Reshaping a minibinder against a PRD domain-containing protein

The surface this binder covers is mostly helical, with aromatic and aliphatic side chains set among charged residues and neighbouring loops. It belongs to a PRD domain-containing protein from Ligilactobacillus agilis. The binder, 74 residues long, meets it mainly through two helices. All structures and binding effects described here are computed, not measured.

Target sequence: MNFIKNFNNNAALVADQAGNEWIVLGKGVGFGQKLGQPIDEAKIERRFKTAGSDDTTLATIKSVSPLTLEATSAAIKLIEAESPIRFDNFQYLALADHIDFAIIRSEGGIDMEDRALRWEVKRLFKQEYSLAKRVVKLINGLTGASLPASEEVLMTYHLVNAESDGAKVQDTVNYPSLK

Starting binder sequence: MRRRFRPLSRRDRERFRKGLRKIFYEYYEKTREIYRKHGDDPGDLRPDLLAVEELFIERARQEVRKALELAEED

The two are predicted to dock like this:
Amino acid sequence: MNFIKNFNNNAALVADQAGNEWIVLGKGVGFGQKLGQPIDEAKIERRFKTAGSDDTTLATIKSVSPLTLEATSAAIKLIEAESPIRFDNFQYLALADHIDFAIIRSEGGIDMEDRALRWEVKRLFKQEYSLAKRVVKLINGLTGASLPASEEVLMTYHLVNAESDGAKVQDTVNYPSLK
Amino acid sequence: MRRRFRPLSRRDRERFRKGLRKIFYEYYEKTREIYRKHGDDPGDLRPDLLAVEELFIERARQEVRKALELAEED
């Protein structure tokens, strides 16, 4: 794929050999690139074909920070390594938007804490909540944000939404003491 | 006095998941409408987008409360 332009260091517009345009995401994928140069395809973590994409794909990519894109990719890598959950492109964009807003909420001192709800979600979706807690910790470590425990509930919703038949976290929950 | 709750059945968890997925699609439809209304150079859409996310969060809270009603023991 050949470079057209970047949106930031972690997001670029590229063309394939057939002339189809793609938005590619990956740490450093747009760094130091010039028009028409081949990109380092090993840096591509996710791609969106621009033909047939809805108008929110590009707008989302342009509106979220590069740090958010990095945090989203790291979060999905953790989730996919530790569960059968897989994120499609639509769910990726939703998670990226959410993480960006969560960081904004934390910077503004906004905490949507509901202790009763958090206890209820933890009980109903124990495995998903446990994974969501680790994801929030990862995001905080990577971004320097201080996402509060209320964000663990919201992350749980994204995990549950990304589940499919036969790919539920619960179906994999009994990894015995080897963990 | 805490209410006693049984684990959700597979069917009830799937009903919750379907409800949540519908709310996610409504969230994306509202987000698309905001971007479409403002075109290529919309200024700062962040307040409008945050308002849509806050509505999603409240809708998701309602789905959790429905699921708890199904899990409640007599």
């Amino acid at each position: 794929m050949n470079f057209i332009k970047n949106f930031n260091n972690n997001a670029a517009l590229v063309a394939d050999q057939a002339g189809n345009e793609w938005i590619v995401l990956g740490k450093g994928v747009g760094f130091g690139q010039k028009l028409g140069q081949p990109i380092d395809e090993a840096k591509i973590e996710r791609r969106f074909k621009t033909a047939g994409s809805d108008d929110t794909t590009l707008a989302t990519i342009k509106s979220v920070s590069p740090l958010t894109l990095e945090a989203t990719s790291a979060a999905i890598k953790l989730i996919e390594a530790e569960s059968p959950i897989r994120f499609d492109n639509f769910q990726y964009l939703a998670l990226a938007d959410h993480i960006d807003f969560a960081i904004i909420r934390s910077e503004g001192g906004i905490d949507m804490e509901d202790r009763a709800l958090r206890w209820e979600v933890k009980r109903l979706f124990k495995q998903e909540y446990s994974l969501a807690k680790r994801v929030v910790k990862l995001i905080n470590g990577l971004t320097g944000a201080s996402l509060p425990a209320s964000e663990e509930v919201l992350m749980t919703y994204h995990l549950v939404n990304a589940e499919s038949d036969g790919a539920k976290v619960q179906d994999t929950v009994n990894y015995p003491s080897l963990k | 006095m805490r209410r006693r709750f049984r684990p959700l059945s597979r069917r009830d968890r799937e009903r919750f998941r379907k409800g949540l997925r519908k709310i996610f699609y409504e969230y994306y439809e509202k987000t698309r409408e905001i971007y479409r209304k403002h075109g290529d150079d919309p200024g700062d859409l962040r307040p409008d987008l945050l308002a849509v996310e806050e509505l999603f969060i409240e809708r998701a809270r309602q789905e959790v409360r429905k699921a708890l009603e199904l899990a409640e023991e007599d």

Each round makes one or more swaps in the baseline, meaning the best design so far, and is judged against it.

Round 1. In the binder's first helix, Phe24 rests against target Tyr157, His158 and Asn161. Does swapping phenylalanine 24 to tryptophan improve binding, or is it a liability? Prediction: Neither; it is about neutral, and the baseline stays. The larger ring keeps His158 and Asn161 and trades Tyr157 for target Phe90 and Ala94, while binder Leu20 gains contact with Asn161. The gains and the loss may cancel.

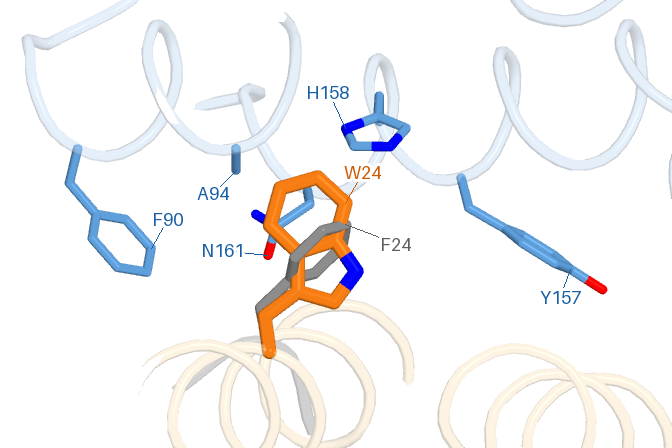
Phenylalanine 24 (gray, the old side chain) to tryptophan (orange, the new one), with target Phe90, Ala94, Tyr157, His158 and Asn161 in blue. In every panel, a dashed line is a polar contact in that particular model; the text goes by what most predictions agree on, which may be fewer bonds.

Round 2. In the binder's second helix, Leu49 touches target Phe101, and Arg65 forms a salt bridge with target Asp114. Does leucine 49 to valine, together with arginine 65 to lysine, make a better, worse or equivalent binder? Prediction: Equivalent, so neither swap is kept. Neither shorter side chain holds a lasting contact with the target, which suggests that the original contacts contribute little.

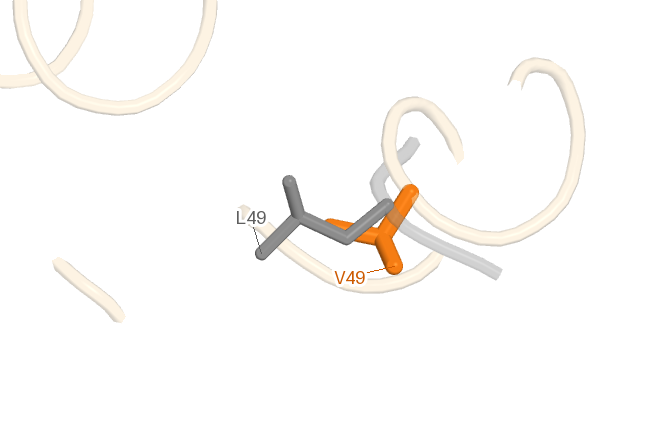
Leucine 49 to valine, with the old binder superimposed on the new pose and no target residue near enough to draw.

Round 3. Binder Arg13, in the first helix, pairs with target Glu128, lies against Phe125 and hydrogen bonds to the backbone of Leu124. Is the arginine 13 to methionine variant a stronger or weaker binder than the baseline? Prediction: Weaker, and it is dropped. The variant cannot be placed reliably on the target, so its contacts are unknown. Methionine is long and flexible but lacks arginine's charge and hydrogen bond donors, a plausible cause of the decline.

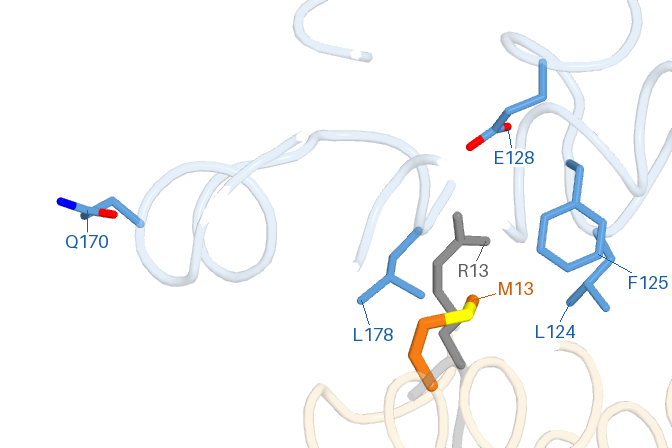
Arginine 13 to methionine, with target Leu124, Phe125, Glu128, Gln170 and Leu178.

Round 4. In the binder's first helix, Arg10 sits near the similarly charged target Lys168, while Arg13 engages target Leu124, Phe125 and Glu128. Is the interaction likely to be reinforced by arginine 10 to methionine plus arginine 13 to tyrosine? Prediction: No, likely undermined, and both arginines stay. No dependable pose emerges. Losing the Glu128 salt bridge may outweigh any relief of repulsion near Lys168, though the effects of the two swaps cannot be separated.

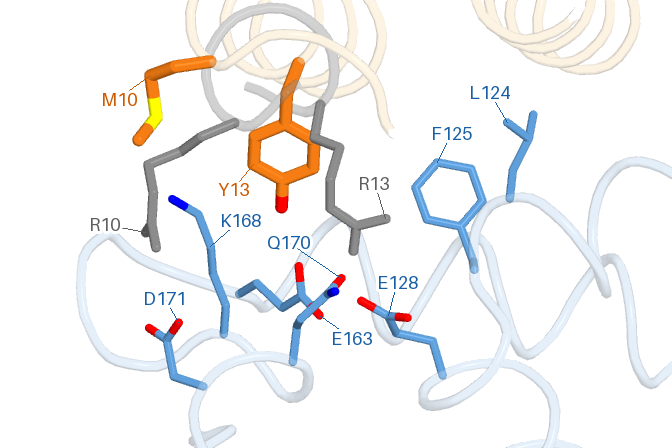
Arginine 10 to methionine and arginine 13 to tyrosine, overlaid on the earlier pose, with target residues including Phe125, Glu128 and Lys168.

Round 5. Binder Phe16, in the first helix, nestles against target Phe125 and Val160. Does phenylalanine 16 to glutamine leave binding unchanged? Prediction: No, binding goes down, and the swap is discarded. The modelled arrangement is too uncertain to give contacts, but a polar amide is probably a poor substitute for a ring beside two nonpolar side chains.

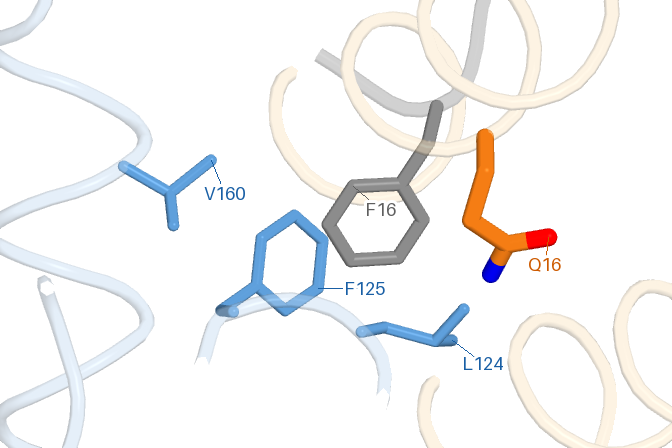
Phenylalanine 16 to glutamine, with target Leu124, Phe125 and Val160.

Round 6. Binder Glu53, in the second helix, forms a salt bridge with target Arg105, hydrogen bonds to His98 and touches Phe101. Is this binder improved by glutamate 53 to glutamine? Prediction: It appears not; binding worsens, and Glu53 stays. The variant's position on the target is unresolved. Glutamine has nearly the same shape as glutamate, so the missing negative charge opposite Arg105 is the likely reason.

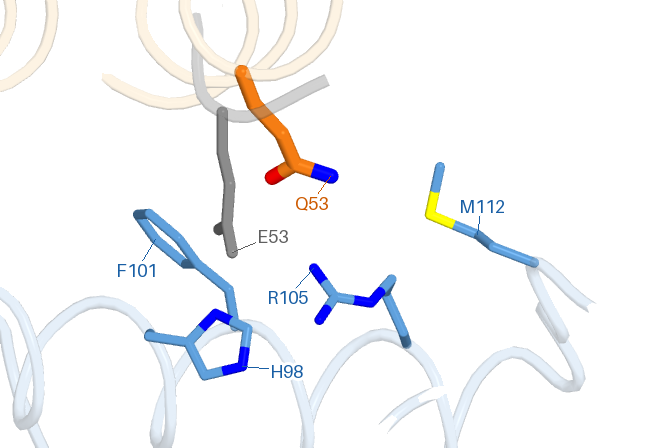
Glutamate 53 to glutamine, overlaid on the earlier pose, with target His98, Phe101, Arg105 and Met112.

Round 7. Binder Glu53 still contacts target His98, Phe101 and Arg105. Does glutamate 53 to phenylalanine improve binding, or is it a liability? Prediction: It is a liability, and the baseline stands. Again there is no trustworthy pose. A ring could in principle stack with these neighbours, but like glutamine it cannot form a salt bridge, which points to a need for the charge.

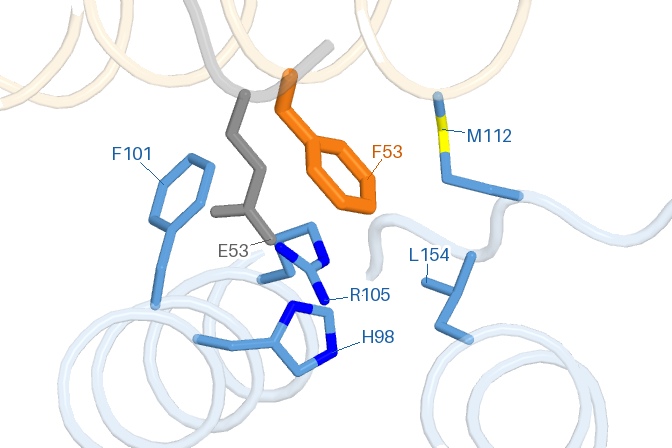
Glutamate 53 to phenylalanine, with target His98, Phe101, Arg105, Met112 and Leu154.

Round 8. Binder Arg21, in the first helix, hydrogen bonds to the backbone of target Asn161. Does arginine 21 to asparagine make a better, worse or equivalent binder? Prediction: A better binder, which becomes the baseline. Asn21 only grazes Asn161, so the contacts do not explain the gain. A short, neutral side chain may simply be easier to accommodate here.

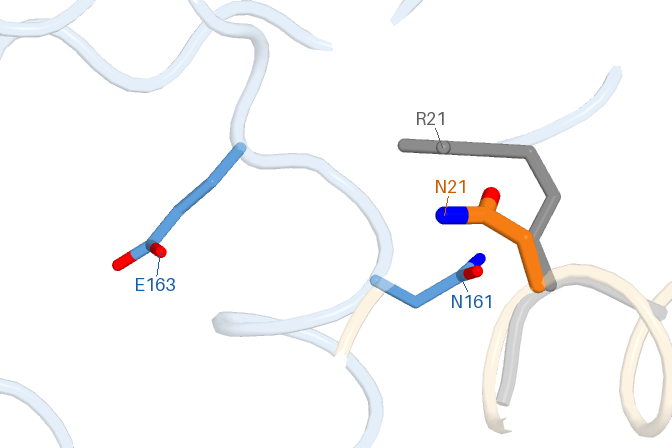
Arginine 21 to asparagine, with target Asn161 and Glu163.

Round 9. In this baseline, binder Arg13 lies against target Phe125 and forms salt bridges with Glu128 and Glu163. Is the arginine 13 to phenylalanine variant a stronger or weaker binder? Prediction: Weaker, so Arg13 stays. The ring touches target Phe125, Val160, Glu163 and Lys168. Binder Arg10 also gains a salt bridge to target Asp171, and binder Asn21 a hydrogen bond to target Asn161. These apparently cannot replace Arg13's charge pairing, in keeping with the methionine and tyrosine variants.

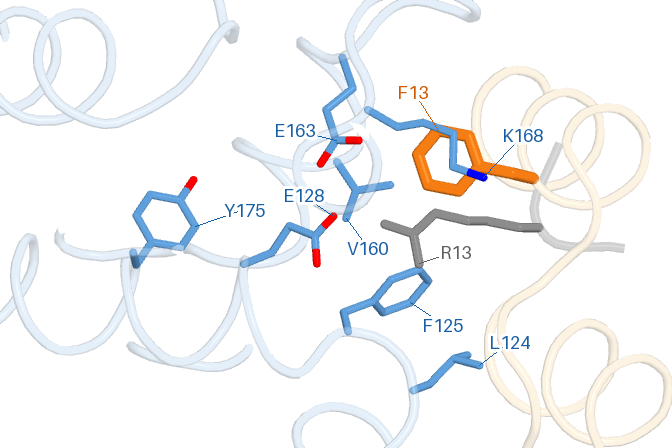
Arginine 13 to phenylalanine, with target residues including Phe125, Glu128, Val160, Glu163 and Lys168.

Round 10. Binder Tyr25, in the first helix, has no persistent contact with the target. Is the interaction likely to be reinforced by tyrosine 25 to valine? Prediction: No, likely left as is, and Tyr25 remains. Valine also finds no regular partner, which probably explains the indifference. A new contact between binder Arg65 and target Glu120 brings no evident benefit.

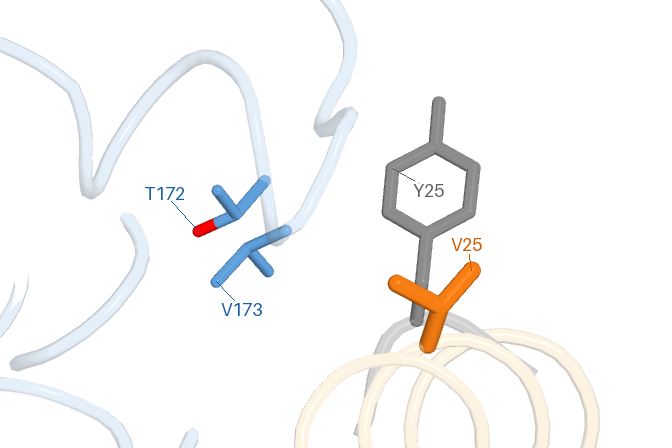
Tyrosine 25 to valine, with target Thr172 and Val173.

Round 11. Binder Leu68, late in the second helix, leans on target Glu120 and Leu124. Does leucine 68 to alanine leave binding unchanged? Prediction: No, binding goes up, and the swap joins the baseline. Ala68 touches only Glu120, while Phe5, in the binder's opening loop, gains contact with both Glu120 and Leu124. Trimming the leucine may make room for that ring to settle onto the target.

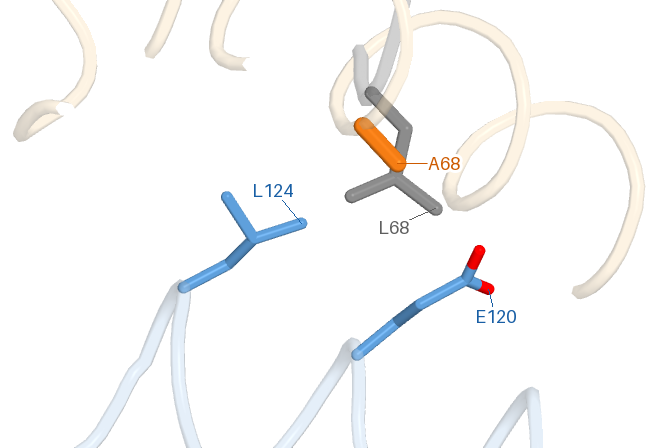
Leucine 68 to alanine, with target Glu120 and Leu124.

Round 12. Binder Phe16 still sits against target Phe125 and Val160. Is this binder improved by phenylalanine 16 to tyrosine? Prediction: It appears not; binding worsens greatly, and the swap is rejected. Tyr16 keeps both partners. Binder Phe24 trades target Tyr157 for Ala94, and binder Tyr25 and Tyr28 reach target Tyr175 and Leu93, respectively. These shifts do not readily explain so large a drop. The added hydroxyl may be costly to bury, which would fit the result with polar glutamine.

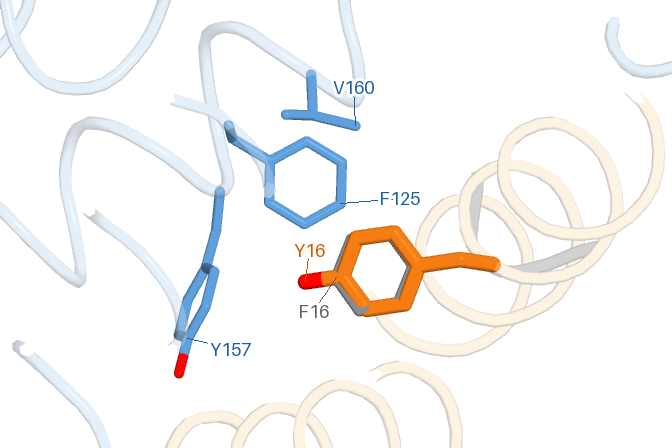
Phenylalanine 16 to tyrosine, with target Phe125, Tyr157 and Val160.

Round 13. Binder Arg46, in the second helix, pairs with target Asp100, touches Ile104 and hydrogen bonds to the backbone of Ser63. Does arginine 46 to phenylalanine improve binding, or is it a liability? Prediction: It improves binding and is carried forward. The ring lies against target Phe101, Ile104 and Ile110. Binder Glu53 now presses against target Arg105 but loses its hydrogen bond to His98, and binder Tyr35 leaves target Ala59 and Thr60. Covering the hydrophobic patch seems to be worth more than the contacts given up.

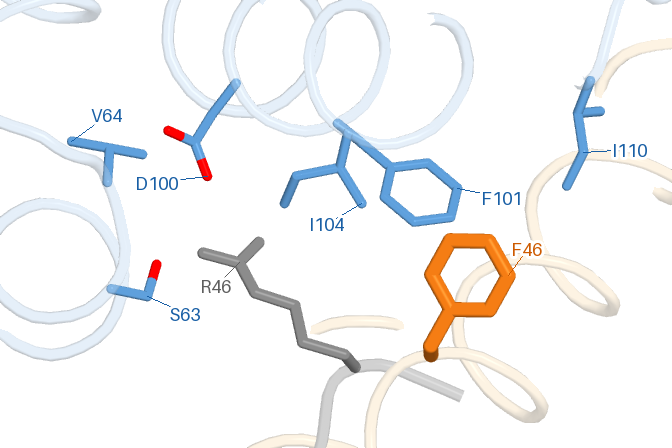
Arginine 46 to phenylalanine, with target Ser63, Val64, Asp100, Phe101, Ile104 and Ile110.

Round 14. In the binder's first helix, Phe24 contacts target Tyr157, His158 and Asn161, while Tyr35 touches and hydrogen bonds to target Ser63. Does phenylalanine 24 to isoleucine, together with tyrosine 35 to lysine, make a better, worse or equivalent binder? Prediction: A better binder, and both swaps are kept. Ile24 meets target Phe90, His158 and Asn161, and Lys35 retains the Ser63 contacts while adding a salt bridge to target Asp97. Binder Glu14 and Tyr28 gain contacts with target Asp165 and Asp97, respectively, and binder Arg32 hydrogen bonds to target Thr60. The new charge pair and the altered packing may each help, but neither swap can be credited alone.

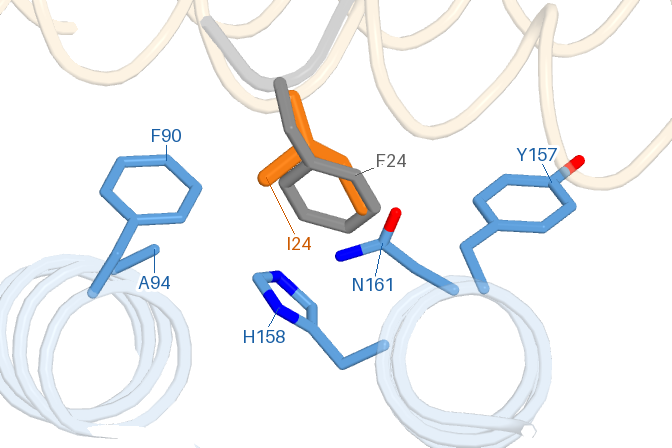
Phenylalanine 24 to isoleucine, with target Phe90, Ala94, Tyr157, His158 and Asn161.

Round 15. Binder Pro42 lies in the loop between the helices and makes no sustained contact with the target. Is the proline 42 to serine variant a stronger or weaker binder than the baseline? Prediction: Neither, about on par with it, so Pro42 stays. Serine likewise has no steady partner, and binder Glu14 loses its contact with target Asp165. Position 42 is probably too far from the target to matter much.

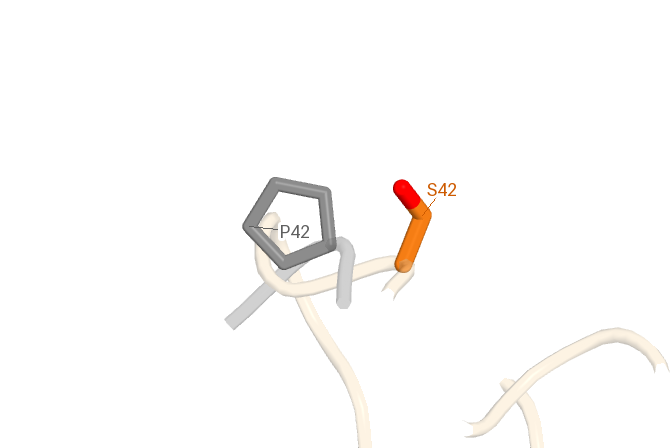
Proline 42 to serine, with no target residue near enough to draw.

The best design is the one from round 14, which is predicted to bind far better than the start. It carries arginine 21 to asparagine, phenylalanine 24 to isoleucine, tyrosine 35 to lysine, arginine 46 to phenylalanine and leucine 68 to alanine.

Final binder sequence: MRRRFRPLSRRDRERFRKGLNKIIYEYYEKTREIKRKHGDDPGDLFPDLLAVEELFIERARQEVRKAAELAEED

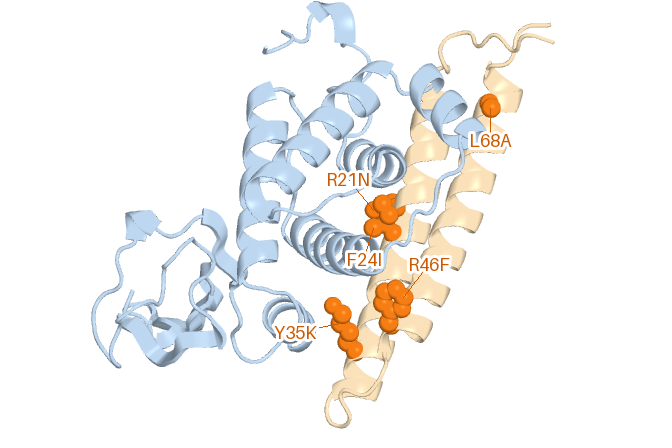
The whole final complex, with the target pale blue, the binder pale orange and the side chains that differ from the start as orange spheres.

Against this target, the predictions favor keeping binder Arg13, Phe16 and Glu53. Arg13 offers a positive charge to target Glu128 and Glu163, Phe16 a nonpolar ring to target Phe125 and Val160, and Glu53 a negative charge to target Arg105. Binder Leu20, Tyr28, Ile57 and Val64 supply further packing in the modelled complex, though no round tests them.

The predictions also favor a hydrophobic ring at binder position 46, over target Phe101 and Ile104, and a short polar residue at 21, beside target Asn161. A small residue is preferred at 68, perhaps because it leaves room for binder Phe5. Isoleucine at 24 and lysine at 35, facing target Phe90 and Asp97 respectively, are favored as a pair. Binder positions 25, 42, 49 and 65 tolerate the swaps tried. What the predictions discourage is removing the charge at 13 or 53, or placing a polar group at 16, even a single hydroxyl.